# Side-chain swaps in a nanobody against CtsR

The surface that this nanobody covers on CtsR, a transcriptional regulator from Bacillota, combines nonpolar helix faces with loops rich in charged residues. The binder reaches it mainly through CDR2 and CDR3, with help from its framework. Every structure and binding effect described here is predicted by computation rather than measured.

Target sequence: MARLSDIIEEFIKEMFNNNSNNNVIFIKRNELADQFRCAPSQINYVLTTRFTYEKGYLIESKRGGGGHIAIKQLEKDCFNNREEVINESIGDTITYHNASALLDHLHESEIISKRECEIMKMAVNDRSLASSENRNKVRADILKGMIMIILS

Starting nanobody: QVKLEESGGGSVQAGGSLRLSCAASGHIRNINAMGWFRQVPGKEREGVARIRAGDGRTWYADSVRDRFTISQDNAKNTVYLQMNSLKLEDTAIYYCTLELRVPALPGLTRNVWGQGTQVTVSS

Structure prediction before any mutation:
Amino acid sequence: MARLSDIIEEFIKEMFNNNSNNNVIFIKRNELADQFRCAPSQINYVLTTRFTYEKGYLIESKRGGGGHIAIKQLEKDCFNNREEVINESIGDTITYHNASALLDHLHESEIISKRECEIMKMAVNDRSLASSENRNKVRADILKGMIMIILS
Amino acid sequence: QVKLEESGGGSVQAGGSLRLSCAASGHIRNINAMGWFRQVPGKEREGVARIRAGDGRTWYADSVRDRFTISQDNAKNTVYLQMNSLKLEDTAIYYCTLELRVPALPGLTRNVWGQGTQVTVSS
Repeated sequence: MARLSDIIEEFIKEMFNNNSNNNVIFIKRNELADQFRCAPSQINYVLTTRFTYEKGYLIESKRGGGGHIAIKQLEKDCFNNREEVINESIGDTITYHNASALLDHLHESEIISKRECEIMKMAVNDRSLASSENRNKVRADILKGMIMIILS
Repeated sequence: QVKLEESGGGSVQAGGSLRLSCAASGHIRNINAMGWFRQVPGKEREGVARIRAGDGRTWYADSVRDRFTISQDNAKNTVYLQMNSLKLEDTAIYYCTLELRVPALPGLTRNVWGQGTQVTVSS
């Protein structure tokens, strides 16, 4: 006997399969609850337990609880689109403040060691890049390369 | 610290089968996928098979499709590679991989690599 939570989960997963190359779907909590004849809290339960970051999903609510919910499927089924994602995440330019904050977050998440973090900060700080006319662009390029190596 | 322990490699005659296993241990969080790569000396490492942790969706290199099967045991953080109809060209060092999501960079993963296990196919 299929549980309601499993049925709702499968329906949402099929929405991704039916949207060719789209990795984002949109749902309205109350409409889905009405479709399955359940409380909106049951939809919330499914979203928070079955569509977690650990399972490769991001849930984004658009202004409050009763409205639209975006479910983003992180990472497509290919081995190497990493460079593309890094380019979009870092951008063409980055300030030292934002680069340093990112490196701090990687250290806090135990992705890099304290020593690695300090070396990377030195590599991209304003003093190290003092001879560049386009510091923020060079900083972004260096950071992207470092992150590619660290994550590989 | 996450560690990967590979087993099941060895020598086999062409047409034979092997089953590789890889168990992940340690503080394991944010698993995106597990998979297998292989490397022939002097060549670049190539992907063989991958299984996404969240929904079990699989991917296979064209060279191994229909001969290899990847599966997982979520309760044991273990991934398996069943290799059937082995060919001489499948000779390589096979590496287990674990892809971990990086919270600070949504959409990106970090790889953890095993030590590698030798698979040798002879005529």

Numbering is sequential along each chain and follows no antibody scheme. Each variant is made from and compared with the template, the best design so far, which changes only where stated.

## N111T

In CDR3, N111 forms a backbone-to-backbone hydrogen bond with target L151 and rests against target S152. With N111T, the nanobody is predicted to bind more tightly than the starting design. Threonine keeps the backbone bond and trades the S152 contact for a hydrogen bond to target R82, the likely source of the gain. This variant becomes the template.

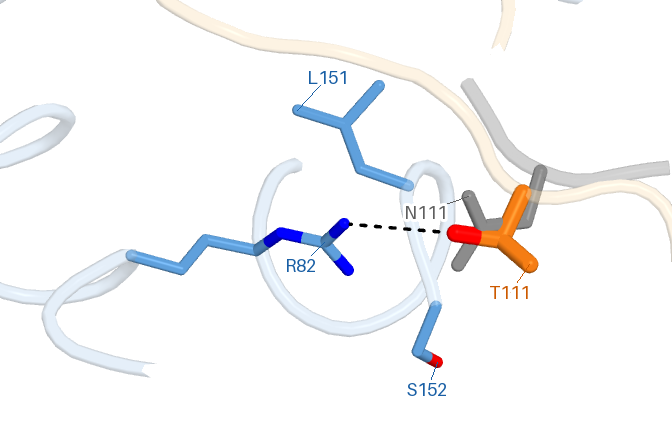
N111T beside target R82, L151 and S152, with the old side chain gray, the new one orange and target residues blue. Dashes in these pictures mark polar contacts in a single prediction; the text counts only contacts that most of the models share.

## P103V

P103V replaces a CDR3 proline that lies against target Y53 and S109. Introduced into this binder, the swap is a predicted setback. The variant has no reliable placement on the target, so its contacts cannot explain the loss.

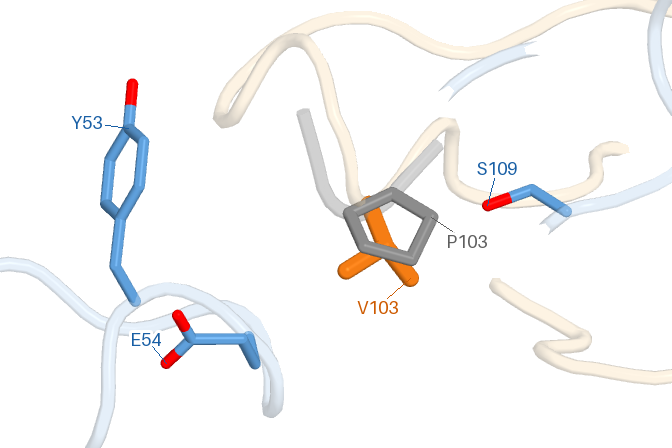
P103V with target Y53, E54 and S109.

## P106E

P106, also in CDR3, only grazes target Y53 and V85. The modeled complex suggests that P106E loosens binding relative to the template. No dependable pose emerges. With so little contact to lose, the proline may matter for loop shape.

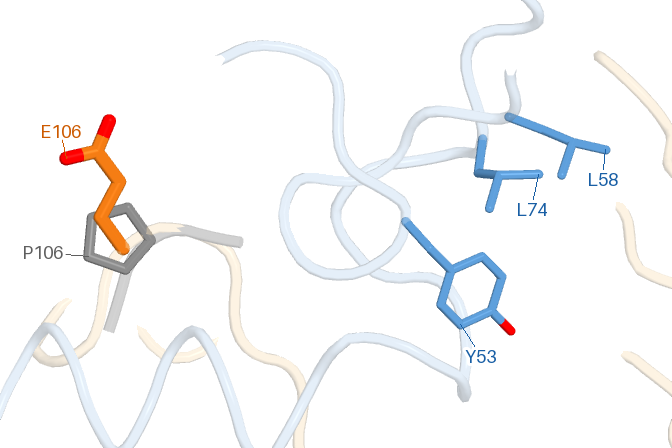
P106E near target Y53, L58 and L74.

## V102T+T111Y

In CDR3, V102 leans on target I111 and hydrogen-bonds through its backbone to target Y53, while T111 bonds to target R82 and L151. Swapping both gives a far looser predicted binder. Its position is uncertain, and neither the added polarity at 102 nor the bulk at 111 can be blamed separately.

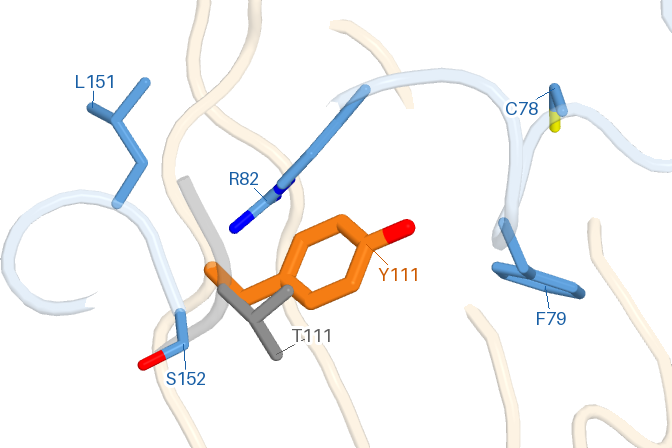
The T111Y swap with target F79, R82, L151 and S152.

## P103Y

P103Y puts an aromatic ring in place of the proline touching target Y53 and S109. The swap is a large setback for predicted binding. No trustworthy pose results, though tyrosine may simply be too big here.

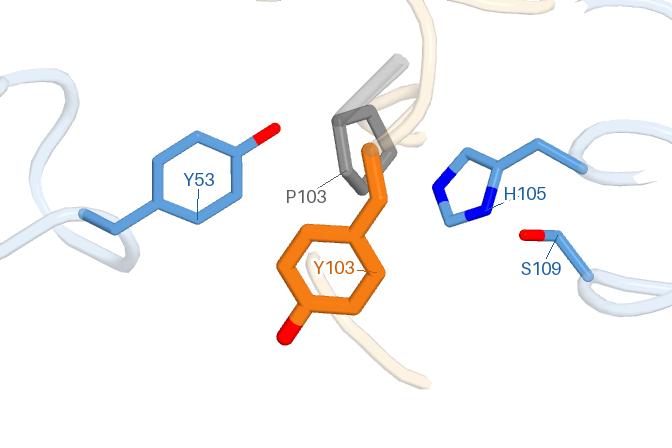
P103Y with target Y53, H105 and S109.

## L105I

L105 in CDR3 sits against L102 on a target helix. Modeling suggests that L105I weakens binding. Isoleucine touches target L102 and I147, and binder R57 gains contact with target D77, but binder T111 loses its backbone bond to target L151. That loss may outweigh the new packing in this template.

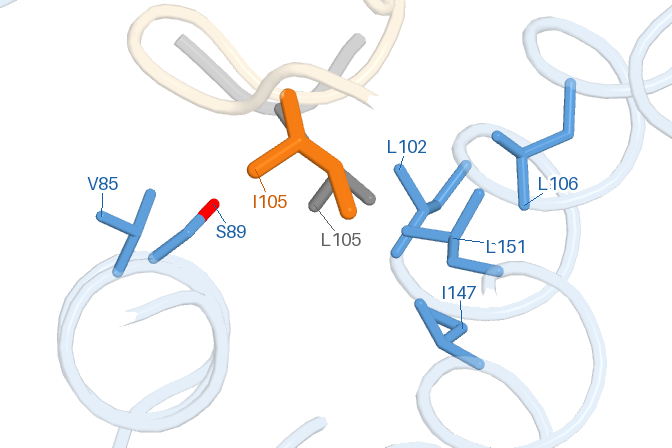
L105I among target V85, L102, L106, I147 and L151.

## P103D

P103D brings a negative charge to the proline's place beside target Y53 and S109. The resulting nanobody is predicted to bind far more loosely than the template. Its placement is unresolved, but shielding a carboxylate from water would plausibly be costly.

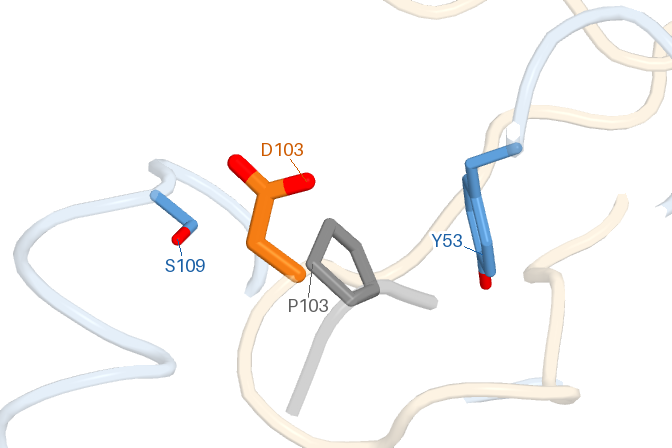
P103D with target Y53 and S109.

## R110P

R110 in CDR3 lies along the nonpolar target residues I111 and L151. In this binder, R110P is a severe computed setback. The variant finds no convincing pose. Proline removes the long side chain and restricts the backbone next to binder T111, and either could disturb the interface.

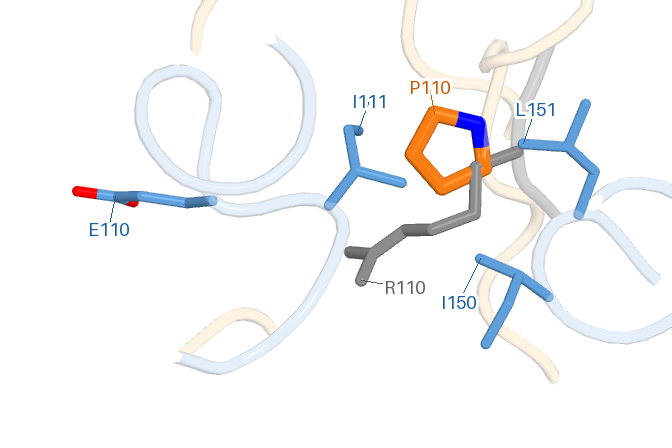
R110P laid onto the earlier design's pose, with target E110, I111, I150 and L151.

## R52L+P106T

R52 in CDR2 brushes target Q73 and E75, and P106 in CDR3 brushes target Y53 and V85. The model suggests that R52L+P106T loosens binding. Both new residues make only glancing contacts. Binder R57 gains a hydrogen bond to target Q73, while binder P103 leaves target Y53. A disturbed CDR3 is possible, but the swaps cannot be separated.

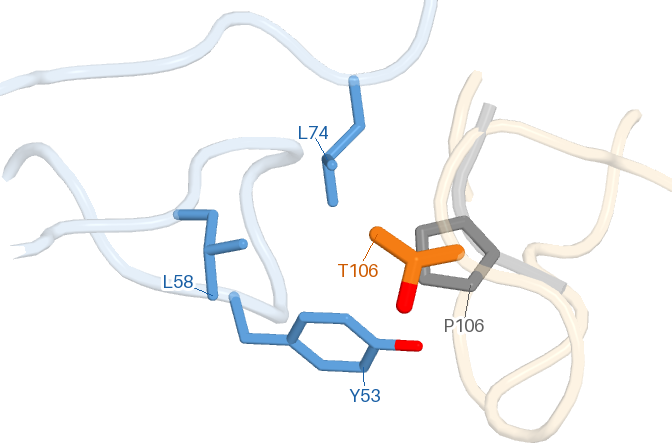
The P106T swap near target Y53, L58 and L74.

## E99L

E99 in CDR3 makes faint contact with target F79. The E99L variant is predicted to bind about as tightly as the template, which is retained. Leucine only skims target R82, suggesting a peripheral position. Hydrogen bonds from binder R50 to target K76 and binder R57 to target N17 disappear without evident cost.

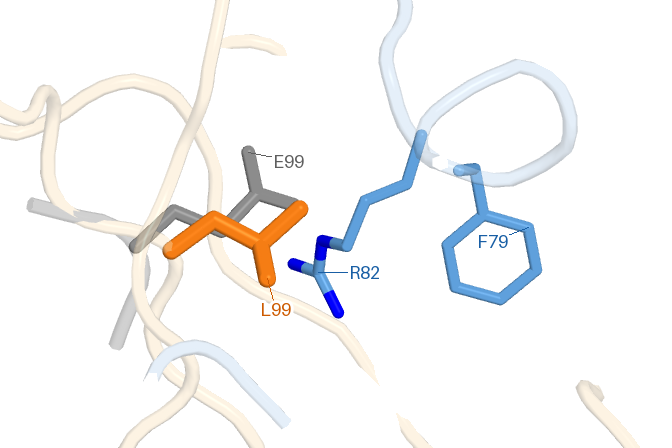
E99L with target F79 and R82.

## I31V

I31 in CDR1 scarcely reaches target E54. Shortening it with I31V is a neutral change for predicted binding, and the template stays. Valine has no steady target contact. Binder R50 loses its bond to target K76, and binder V102 and P103 let go of target Y53, so these contacts appear dispensable here.

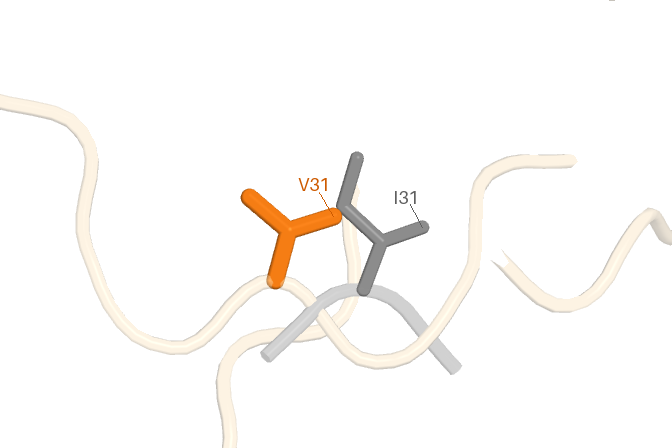
I31V, with no target residue close enough to be drawn.

## R101L

R101 in CDR3 hydrogen-bonds to the backbone of target Y53 and E54 and lies against Y53, K55 and G56. The modeled complex indicates that R101L loosens binding. Leucine touches Y53 and E54 but has no side-chain donor for their carbonyls, a likely cause. Binder R57 also loses its bond to target N17.

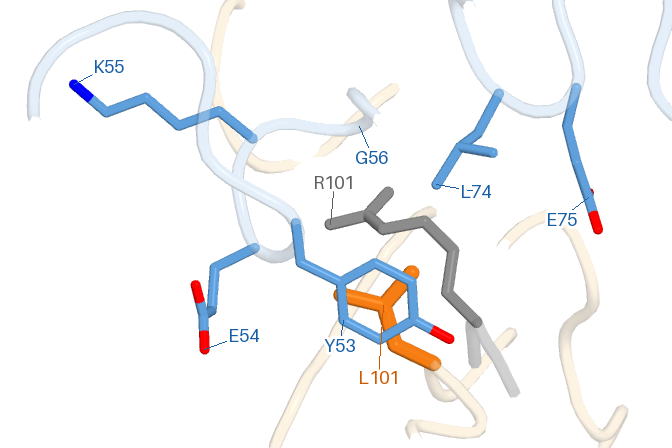
R101L with target Y53, E54, K55 and G56.

## V102M

V102M lengthens the residue that touches target I111 and bonds through its backbone to target Y53. The result is a much looser predicted binder. It cannot be placed with confidence, though a long, flexible side chain may fit poorly where compact valine sits.

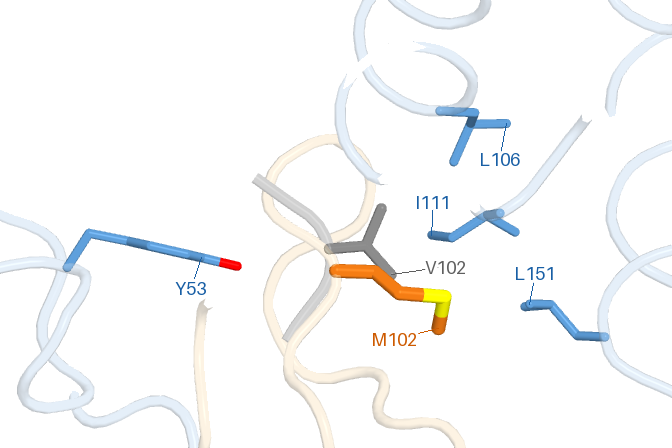
V102M with target Y53, L106, I111 and L151.

## P103R

P103R places a long, positive side chain where proline meets target Y53 and S109. It is a major setback for computed binding, with no settled pose. Since tyrosine and aspartate fare similarly, the site seems to disfavor both bulk and charge.

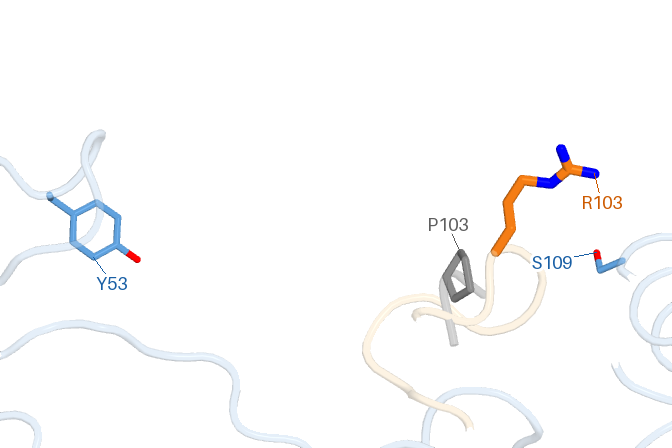
P103R with target Y53 and S109.

## R50Y

R50 in CDR2 hydrogen-bonds to the backbone of target K76 and rests on target F79. Modeling suggests that R50Y weakens binding. The pose is uncertain. Because other variants shed the K76 bond harmlessly, a poor fit of the rigid ring near F79 may matter more.

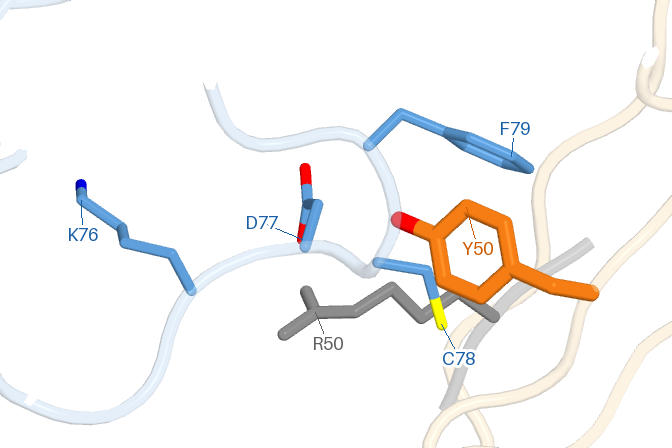
R50Y with target K76, D77, C78 and F79.

## R110K

R110K keeps the positive charge of the arginine lying along target I111 and L151. The resulting binder is predicted to be tighter than the template. Lysine preserves both contacts and adds a hydrogen bond to the I111 backbone, while binder W59 gains contact with target C78. The slimmer tip probably reaches the carbonyl more easily. This variant becomes the template.

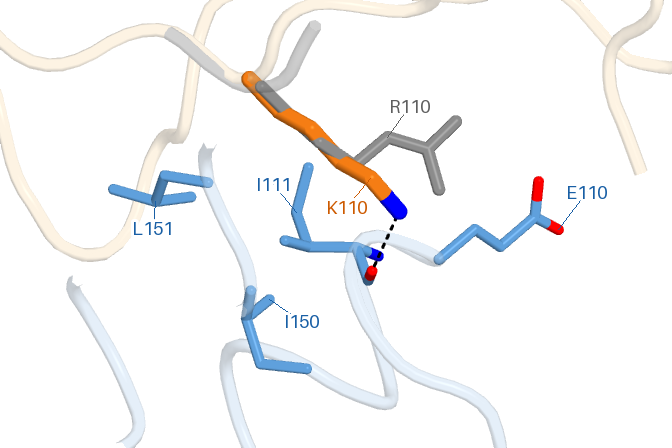
R110K with target E110, I111, I150 and L151.

## P103V with K110 present

In the new template, P103 still touches target Y53 and S109. Introduced here, P103V is neutral for predicted binding and is not carried forward. The pose shifts: valine keeps only the Y53 contact, and binder A104 leaves target H105. The contrast with the earlier P103V suggests that tolerance of a small nonpolar replacement depends on the rest of the loop.

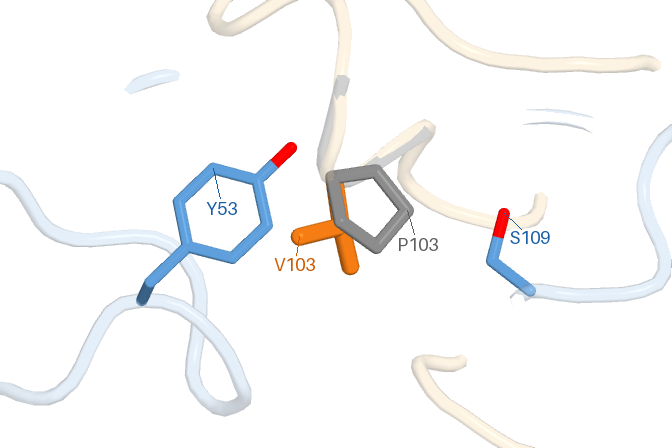
P103V in the K110 template, with target Y53 and S109.

## L105I+L108A

In CDR3, L105 now touches target L102 and I147, and L108 lies against target R82, V85, I86 and L151. The modeled complex suggests that L105I+L108A tightens binding. Isoleucine keeps both contacts, alanine only grazes V85 and L151, and binder V102 gains contact with target L151. Less bulk may let the loop settle differently, but neither swap is tested alone on this template, so the credit belongs to the pair. Both are kept.

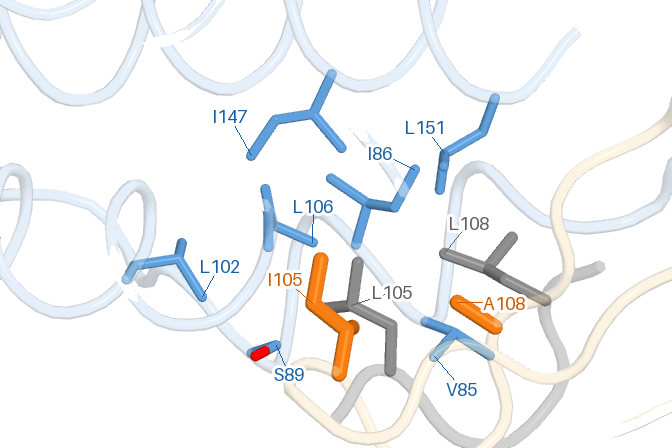
L105I+L108A among target V85, I86, L102, I147 and L151.

## The resulting design

The best design carries L105I+L108A+R110K+N111T. It is predicted to bind far better than the starting nanobody, with moderate confidence in the interface.

Final nanobody: QVKLEESGGGSVQAGGSLRLSCAASGHIRNINAMGWFRQVPGKEREGVARIRAGDGRTWYADSVRDRFTISQDNAKNTVYLQMNSLKLEDTAIYYCTLELRVPAIPGATKTVWGQGTQVTVSS

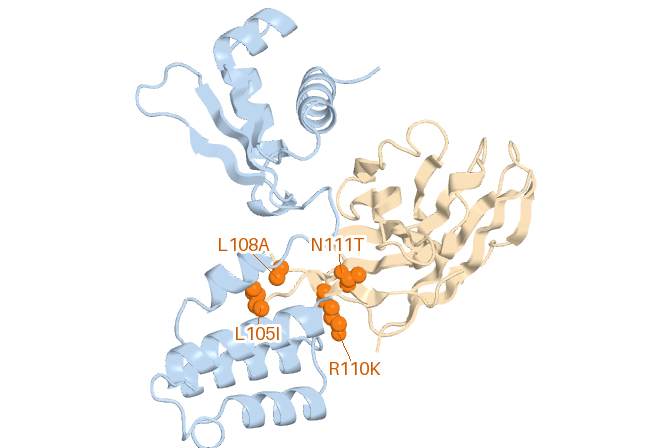
The final complex, with the target pale blue, the binder pale orange and side chains that differ from the start as orange spheres.

## What CtsR wants from a binder

The predictions favor a CDR3 that lays compact nonpolar side chains on the target's helices and adjoining loop. Binder V102 meets target I111 and L151, P103 meets S109, A104 meets H105 and L106, and I105 meets L102 and I147. Isoleucine at 105 is favored only in the design that also has A108 and K110.

Polar anchors border this patch. The predictions prefer lysine at binder position 110, bonding to the backbone of target I111, and threonine at 111, bonding to target R82 and L151. Arginine at 101 outperforms leucine and finally pairs with target E75. Binder F37, R50 and W59 surround target F79, although only R50 is tested. Binder positions 31 and 99 tolerate the swaps tried.

The predictions argue against bulk or charge at binder position 103, methionine at 102, proline at 110, glutamate at 106 and tyrosine at 50. Overall, they favor modestly sized nonpolar groups in the middle of CDR3, flanked by side chains able to donate hydrogen bonds or pair with the target's charges.